Scientist: The target is an SH3 domain-containing protein from Alphaproteobacteria.

Target sequence: MVAPGPSAAQQQASPPAKAGNPSGLPIPRWVSIRAKEANLRTGPGARYPIDWVLQRRALPAEVVGEFENWRQIKVQDGTVGWVHKSMLSGKRMATVTAARVRILHAPDTDAPVAAFVEDGVIVALDGCEATWCRIAIASHGVEGWMARSALWGIYDGEAVER

Starting minibinder: DEKLKAFLKRLERILKRFEKEFKKIVRIAKKVFKEAESEEEKEKVRKAFKQRMEDNFKQFEANFKQAIKDYQ

All structures and binding effects here are computed, not measured.

Binder K24, in helix 1, forms a salt bridge with target D119. How does K24R look for predicted binding?

Colleague: Promising: it improves, and this variant becomes the template. Arginine keeps the bridge, perhaps holding the carboxylate better with its broad guanidinium group, and binder R52 gains contact with target E118.

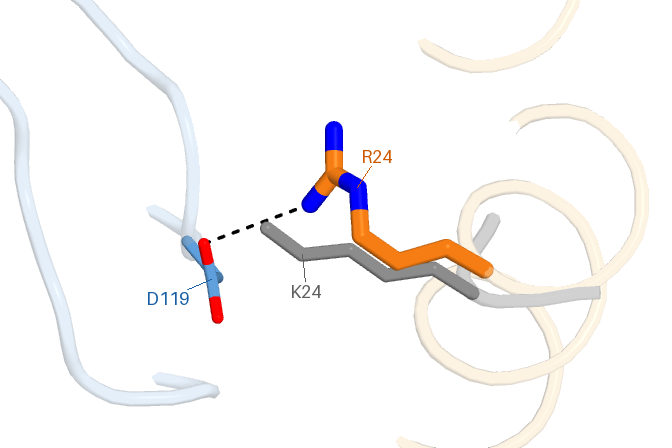
K24R beside target D119, with the old side chain gray, the new one orange and target residues blue. Each close-up shows one of several predicted models, with close polar atoms joined by dashes; only those that persist from model to model count as bonds in the text.

Scientist: Binder K44, in helix 2, has no steady partner. With K44R, is modelled binding tightened or loosened?

Colleague: Tightened, so we keep it. Arginine lies against target F116 and bridges to E118, which probably outweighs sitting near the target's positive R100.

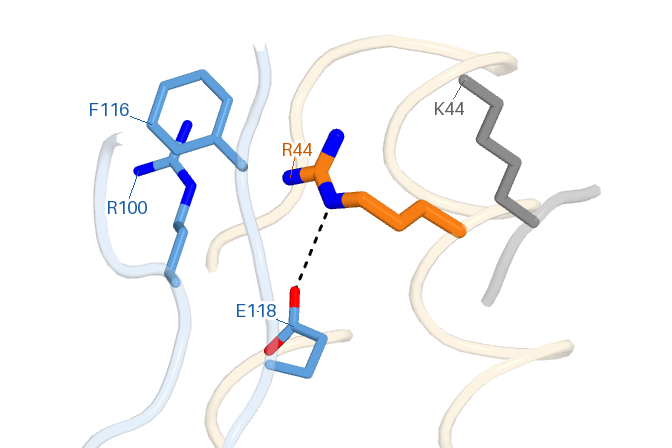
K44R with target R100, F116 and E118.

Scientist: Binder I14 grazes target W52, D55 pairs with target R56, and Q59 touches W52 and L54 while hydrogen-bonding to the V53 and Q55 backbone. Label I14L+D55N+Q59L as a predicted gain, loss or neutral.

Colleague: Loss, so the template stands. Both leucines meet target W52, but the salt bridge and backbone hydrogen bonds disappear. Those losses may explain it, though no mutation is isolated.

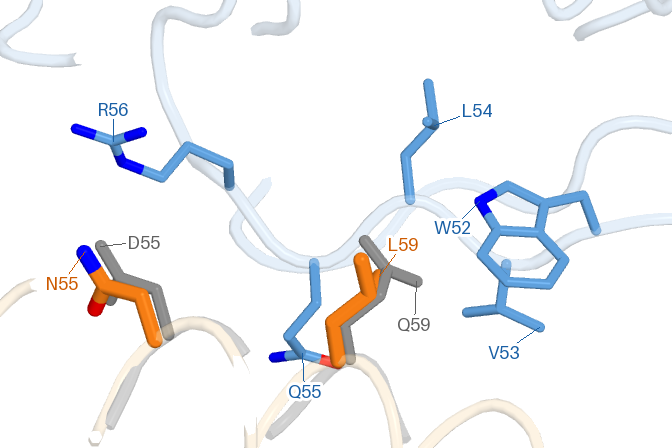
D55N and Q59L with target W52, V53, L54, Q55 and R56.

Scientist: Binder E41, in helix 2, forms a salt bridge with target R100. What is the outlook for E41R?

Colleague: Very poor; predicted binding deteriorates sharply. Arginine still touches R100, but attraction presumably turns to repulsion. Binder R44 also loses target F116 and E118.

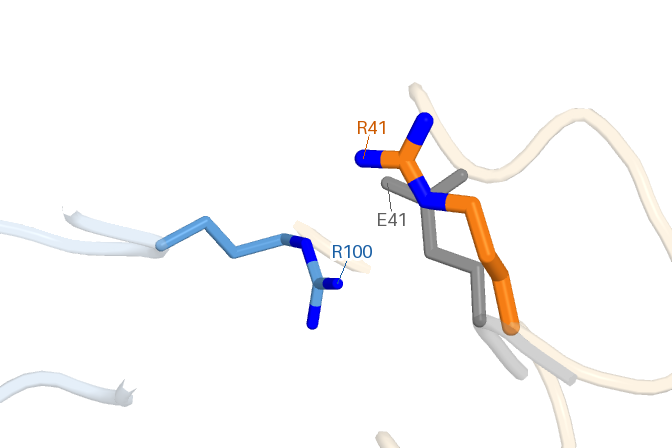
E41R with target R100.

Scientist: Binder R52, in helix 2, touches target G120 and holds D119 by a salt bridge and a backbone hydrogen bond. Does R52K tighten or loosen binding?

Colleague: It loosens greatly in the prediction, and the binder cannot be placed reliably. Positive charge alone evidently isn't enough; lysine may suit the backbone here poorly.

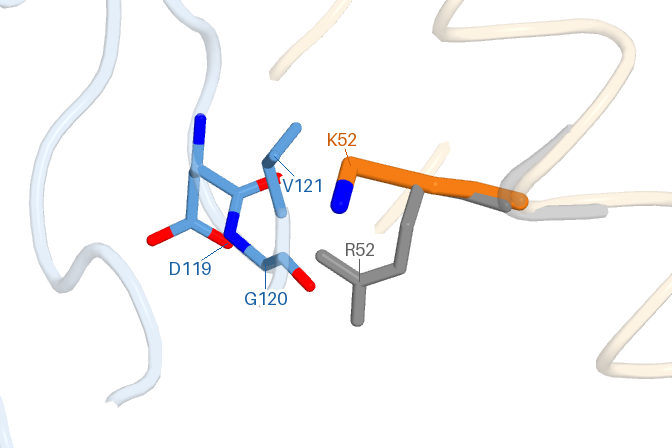
R52K laid onto the earlier pose, with target D119, G120 and V121.

Scientist: Binder R10, in helix 1, hydrogen-bonds to the target's I50 backbone. Is R10F a gain, a loss or neutral?

Colleague: Neutral, as computed, and not kept. Phenylalanine rests against target W52, possibly trading the hydrogen bond for aromatic contact of similar worth.

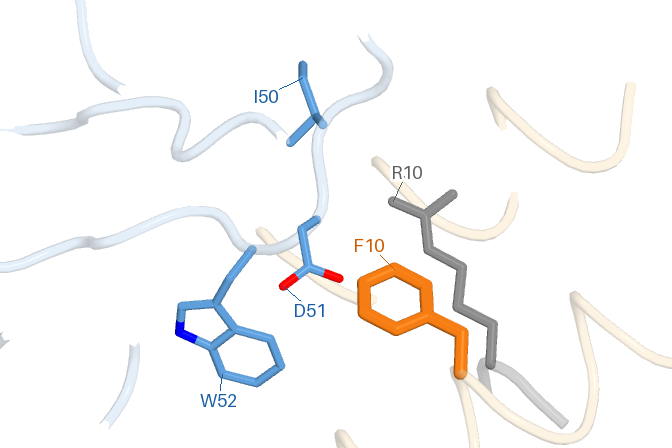
R10F with target I50, D51 and W52.

Scientist: Binder A48, in helix 2, sits against target E118. How does A48R look?

Colleague: Promising: predicted binding improves, and it joins the template. Arginine bridges to E118 and reaches target V121 and H140, so added reach and complementary charge probably help. That comes despite binder R44 and R52 losing their salt bridges.

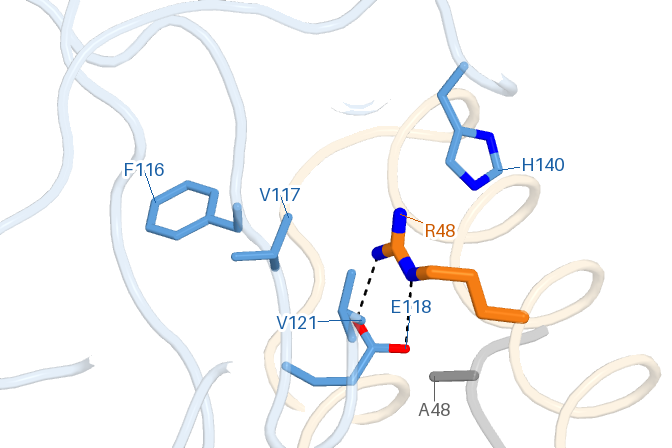
A48R with target F116, V117, E118, V121 and H140.

Scientist: Binder A62, in helix 2, nestles against target V53 and Q55. With A62D, is binding tighter or looser?

Colleague: Far looser, by the prediction, with no dependable binding arrangement. A carboxylate is probably too large and too costly to strip of water in this snug spot.

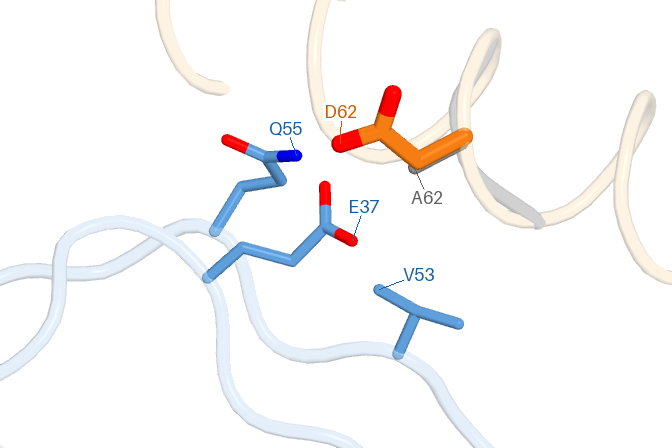
A62D laid onto the earlier pose, with target E37, V53 and Q55.

Scientist: Binder R52 now touches target G120 and hydrogen-bonds to the D119 backbone. How would you label R52Q?

Colleague: Neutral for modelled binding, so the template stays. Glutamine only brushes target D119, G120 and V121. Arginine seems dispensable now, perhaps because binder R48 anchors this region. Lysine was tried without R48, so the two substitutions aren't directly comparable.

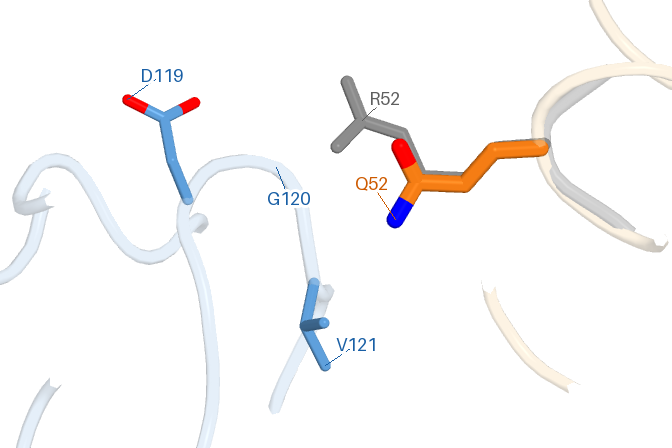
R52Q with target D119, G120 and V121.

Scientist: Binder K58, in helix 2, lies near the target's likewise positive K36. How does K58R look?

Colleague: Unremarkable, with predicted binding about unchanged, and we leave it out. The like charges remain neighbours, and no new partner appears.

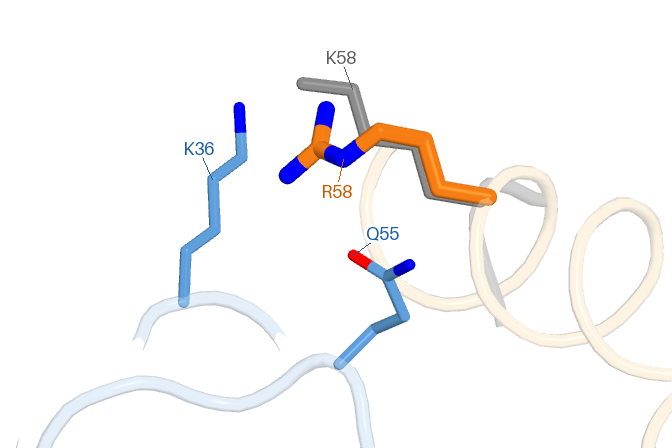
K58R with target K36 and Q55.

Scientist: Binder E41 pairs with target R100 and now also touches F116. Does E41D tighten or loosen binding?

Colleague: It loosens considerably in the model. The pose shifts, aspartate merely skims target P49, and binder E35 and E37 lose their bonds to R100. Together with E41R, this suggests the position needs both negative charge and glutamate's length.

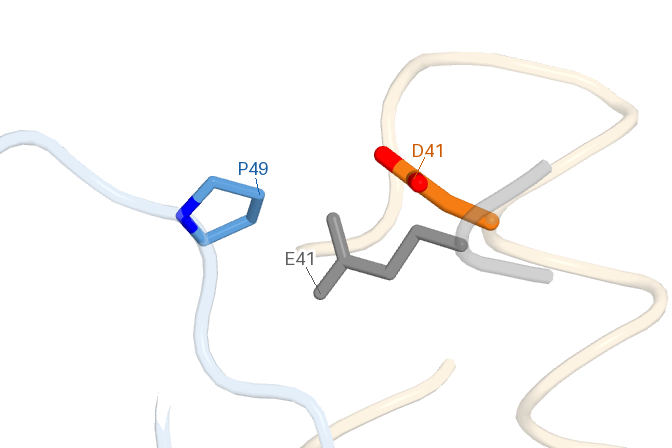
E41D with target P49, the old binder laid onto the new pose.

Scientist: The binder's loop residue E37 also bridges to target R100 and touches F116. Gain, loss or neutral for E37S?

Colleague: Neutral in the prediction, and not adopted. Serine hardly reaches either residue, but binder E41 probably supplies the more important pairing with R100.

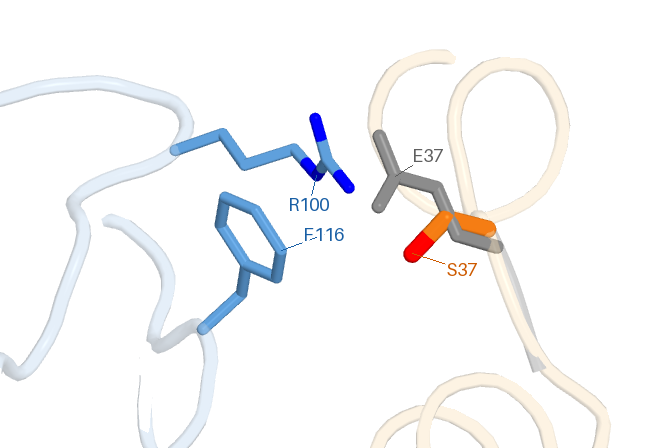
E37S with target R100 and F116.

Scientist: In helix 1, binder I28 contacts target A99, E118 and D119, while binder E35 touches R100 and makes a backbone hydrogen bond with it. Binder E37 still pairs with R100. How does I28N+E35D+E37K look?

Colleague: Very poor; predicted binding falls steeply, with no trustworthy placement. Losing isoleucine's nonpolar surface, shortening an acid and putting lysine near R100 could each contribute. The serine result suggests that losing the E37 bridge alone isn't the cause.

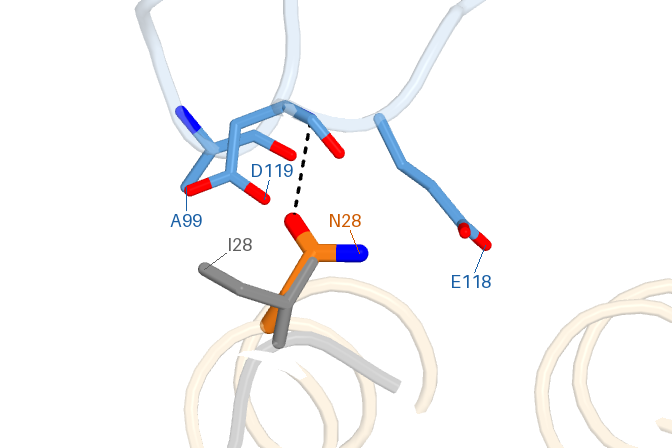
I28N with target A99, E118 and D119.

Scientist: Binder V45, in helix 2, just grazes target E118. With V45A, is binding tightened or loosened?

Colleague: Seemingly neither, as modelled, so valine stays. Alanine makes no lasting contact, and valine probably had little to lose.

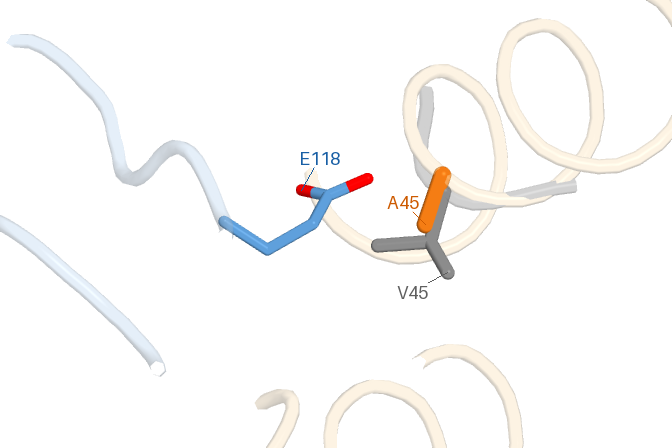
V45A with target E118.

Scientist: Binder K31, in helix 1, leans on target A99, V45 grazes E118, and R52 meets G120 and the D119 backbone. What label does K31Y+V45Y+R52Q get?

Colleague: A predicted gain, and the new template. Y31 keeps the A99 contact, Y45 hydrogen-bonds to target R100 and lies against E118, and Q52 makes only light contacts. Binder R24 and R48 gain hydrogen bonds to the backbone of target D119 and F116, respectively. R52Q alone was neutral, which points toward the tyrosines, though neither is tested separately.

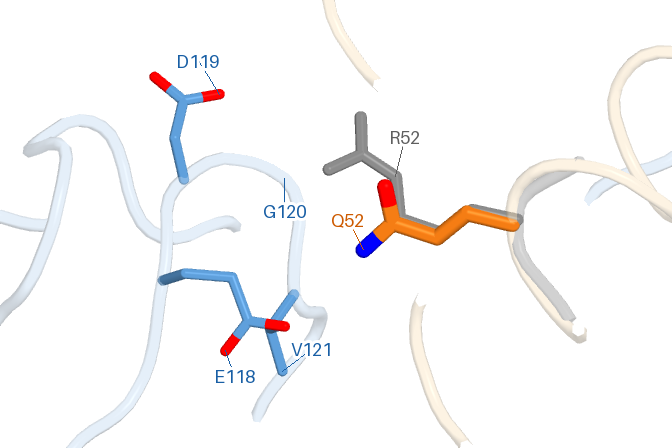
R52Q with target E118, D119, G120 and V121.

Scientist: Binder N63, in helix 2, touches target W52 and V53 and hydrogen-bonds to the V53 backbone. How does N63V look?

Colleague: Very poor; computed binding drops sharply, and the binder's position becomes uncertain. Valine's side chain cannot hydrogen-bond to that strand, and its branching may also fit the helix badly.

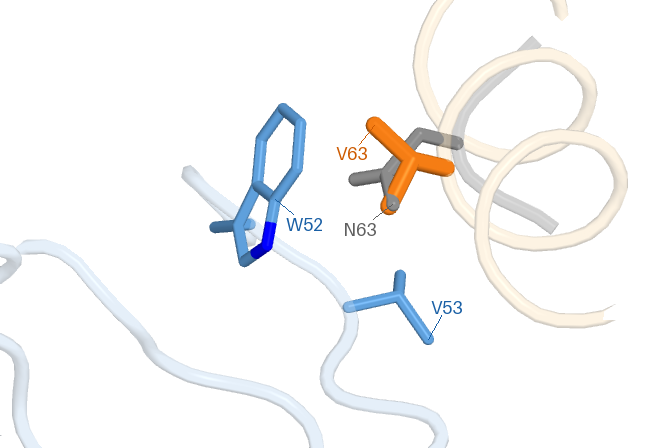
N63V laid onto the earlier pose, with target W52 and V53.

Scientist: Which design comes out best overall?

Colleague: The one carrying K24R+K31Y+K44R+V45Y+A48R+R52Q. It is predicted to bind far better than the start, with a confidently modelled interface.

Final sequence: DEKLKAFLKRLERILKRFEKEFKRIVRIAKYVFKEAESEEEKERYRKRFKQQMEDNFKQFEANFKQAIKDYQ

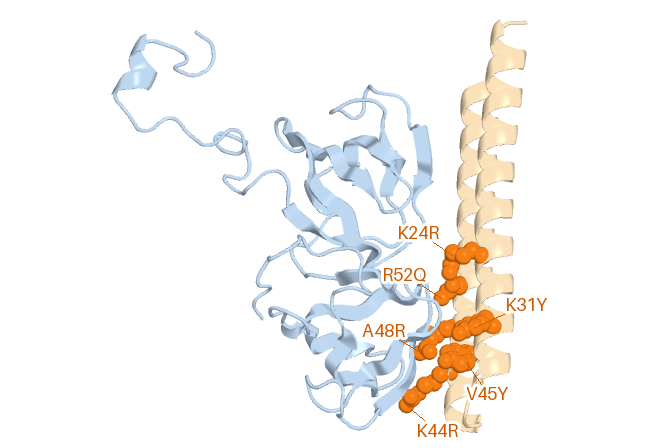
The final complex, with the target pale blue, the binder pale orange and side chains that differ from the start as orange spheres.

Scientist: So what does this target want from a binder?

Colleague: The predictions favor holding two patches. Along the target's I50 to Q55 stretch, binder R13, I14 and R17 cover W52, and R13 pairs with D51. Here they favor a small side chain at binder position 62, asparagine at 63 and probably glutamine at 59, the amides bonding to the target's backbone.

At the other patch, they favor arginines at binder positions 24, 44 and 48 around the target's acidic E118 and D119, and glutamate at 41 facing R100. The tyrosines at 31 and 45 are favored jointly, and I28 is probably worth keeping. Binder positions 10, 37 and 58 tolerate the changes tried, as does 52 with glutamine once R48 is present.

They argue against shortening E41 or reversing its charge, lysine at 52, aspartate at 62, and replacing the backbone-bonding amides with nonpolar side chains.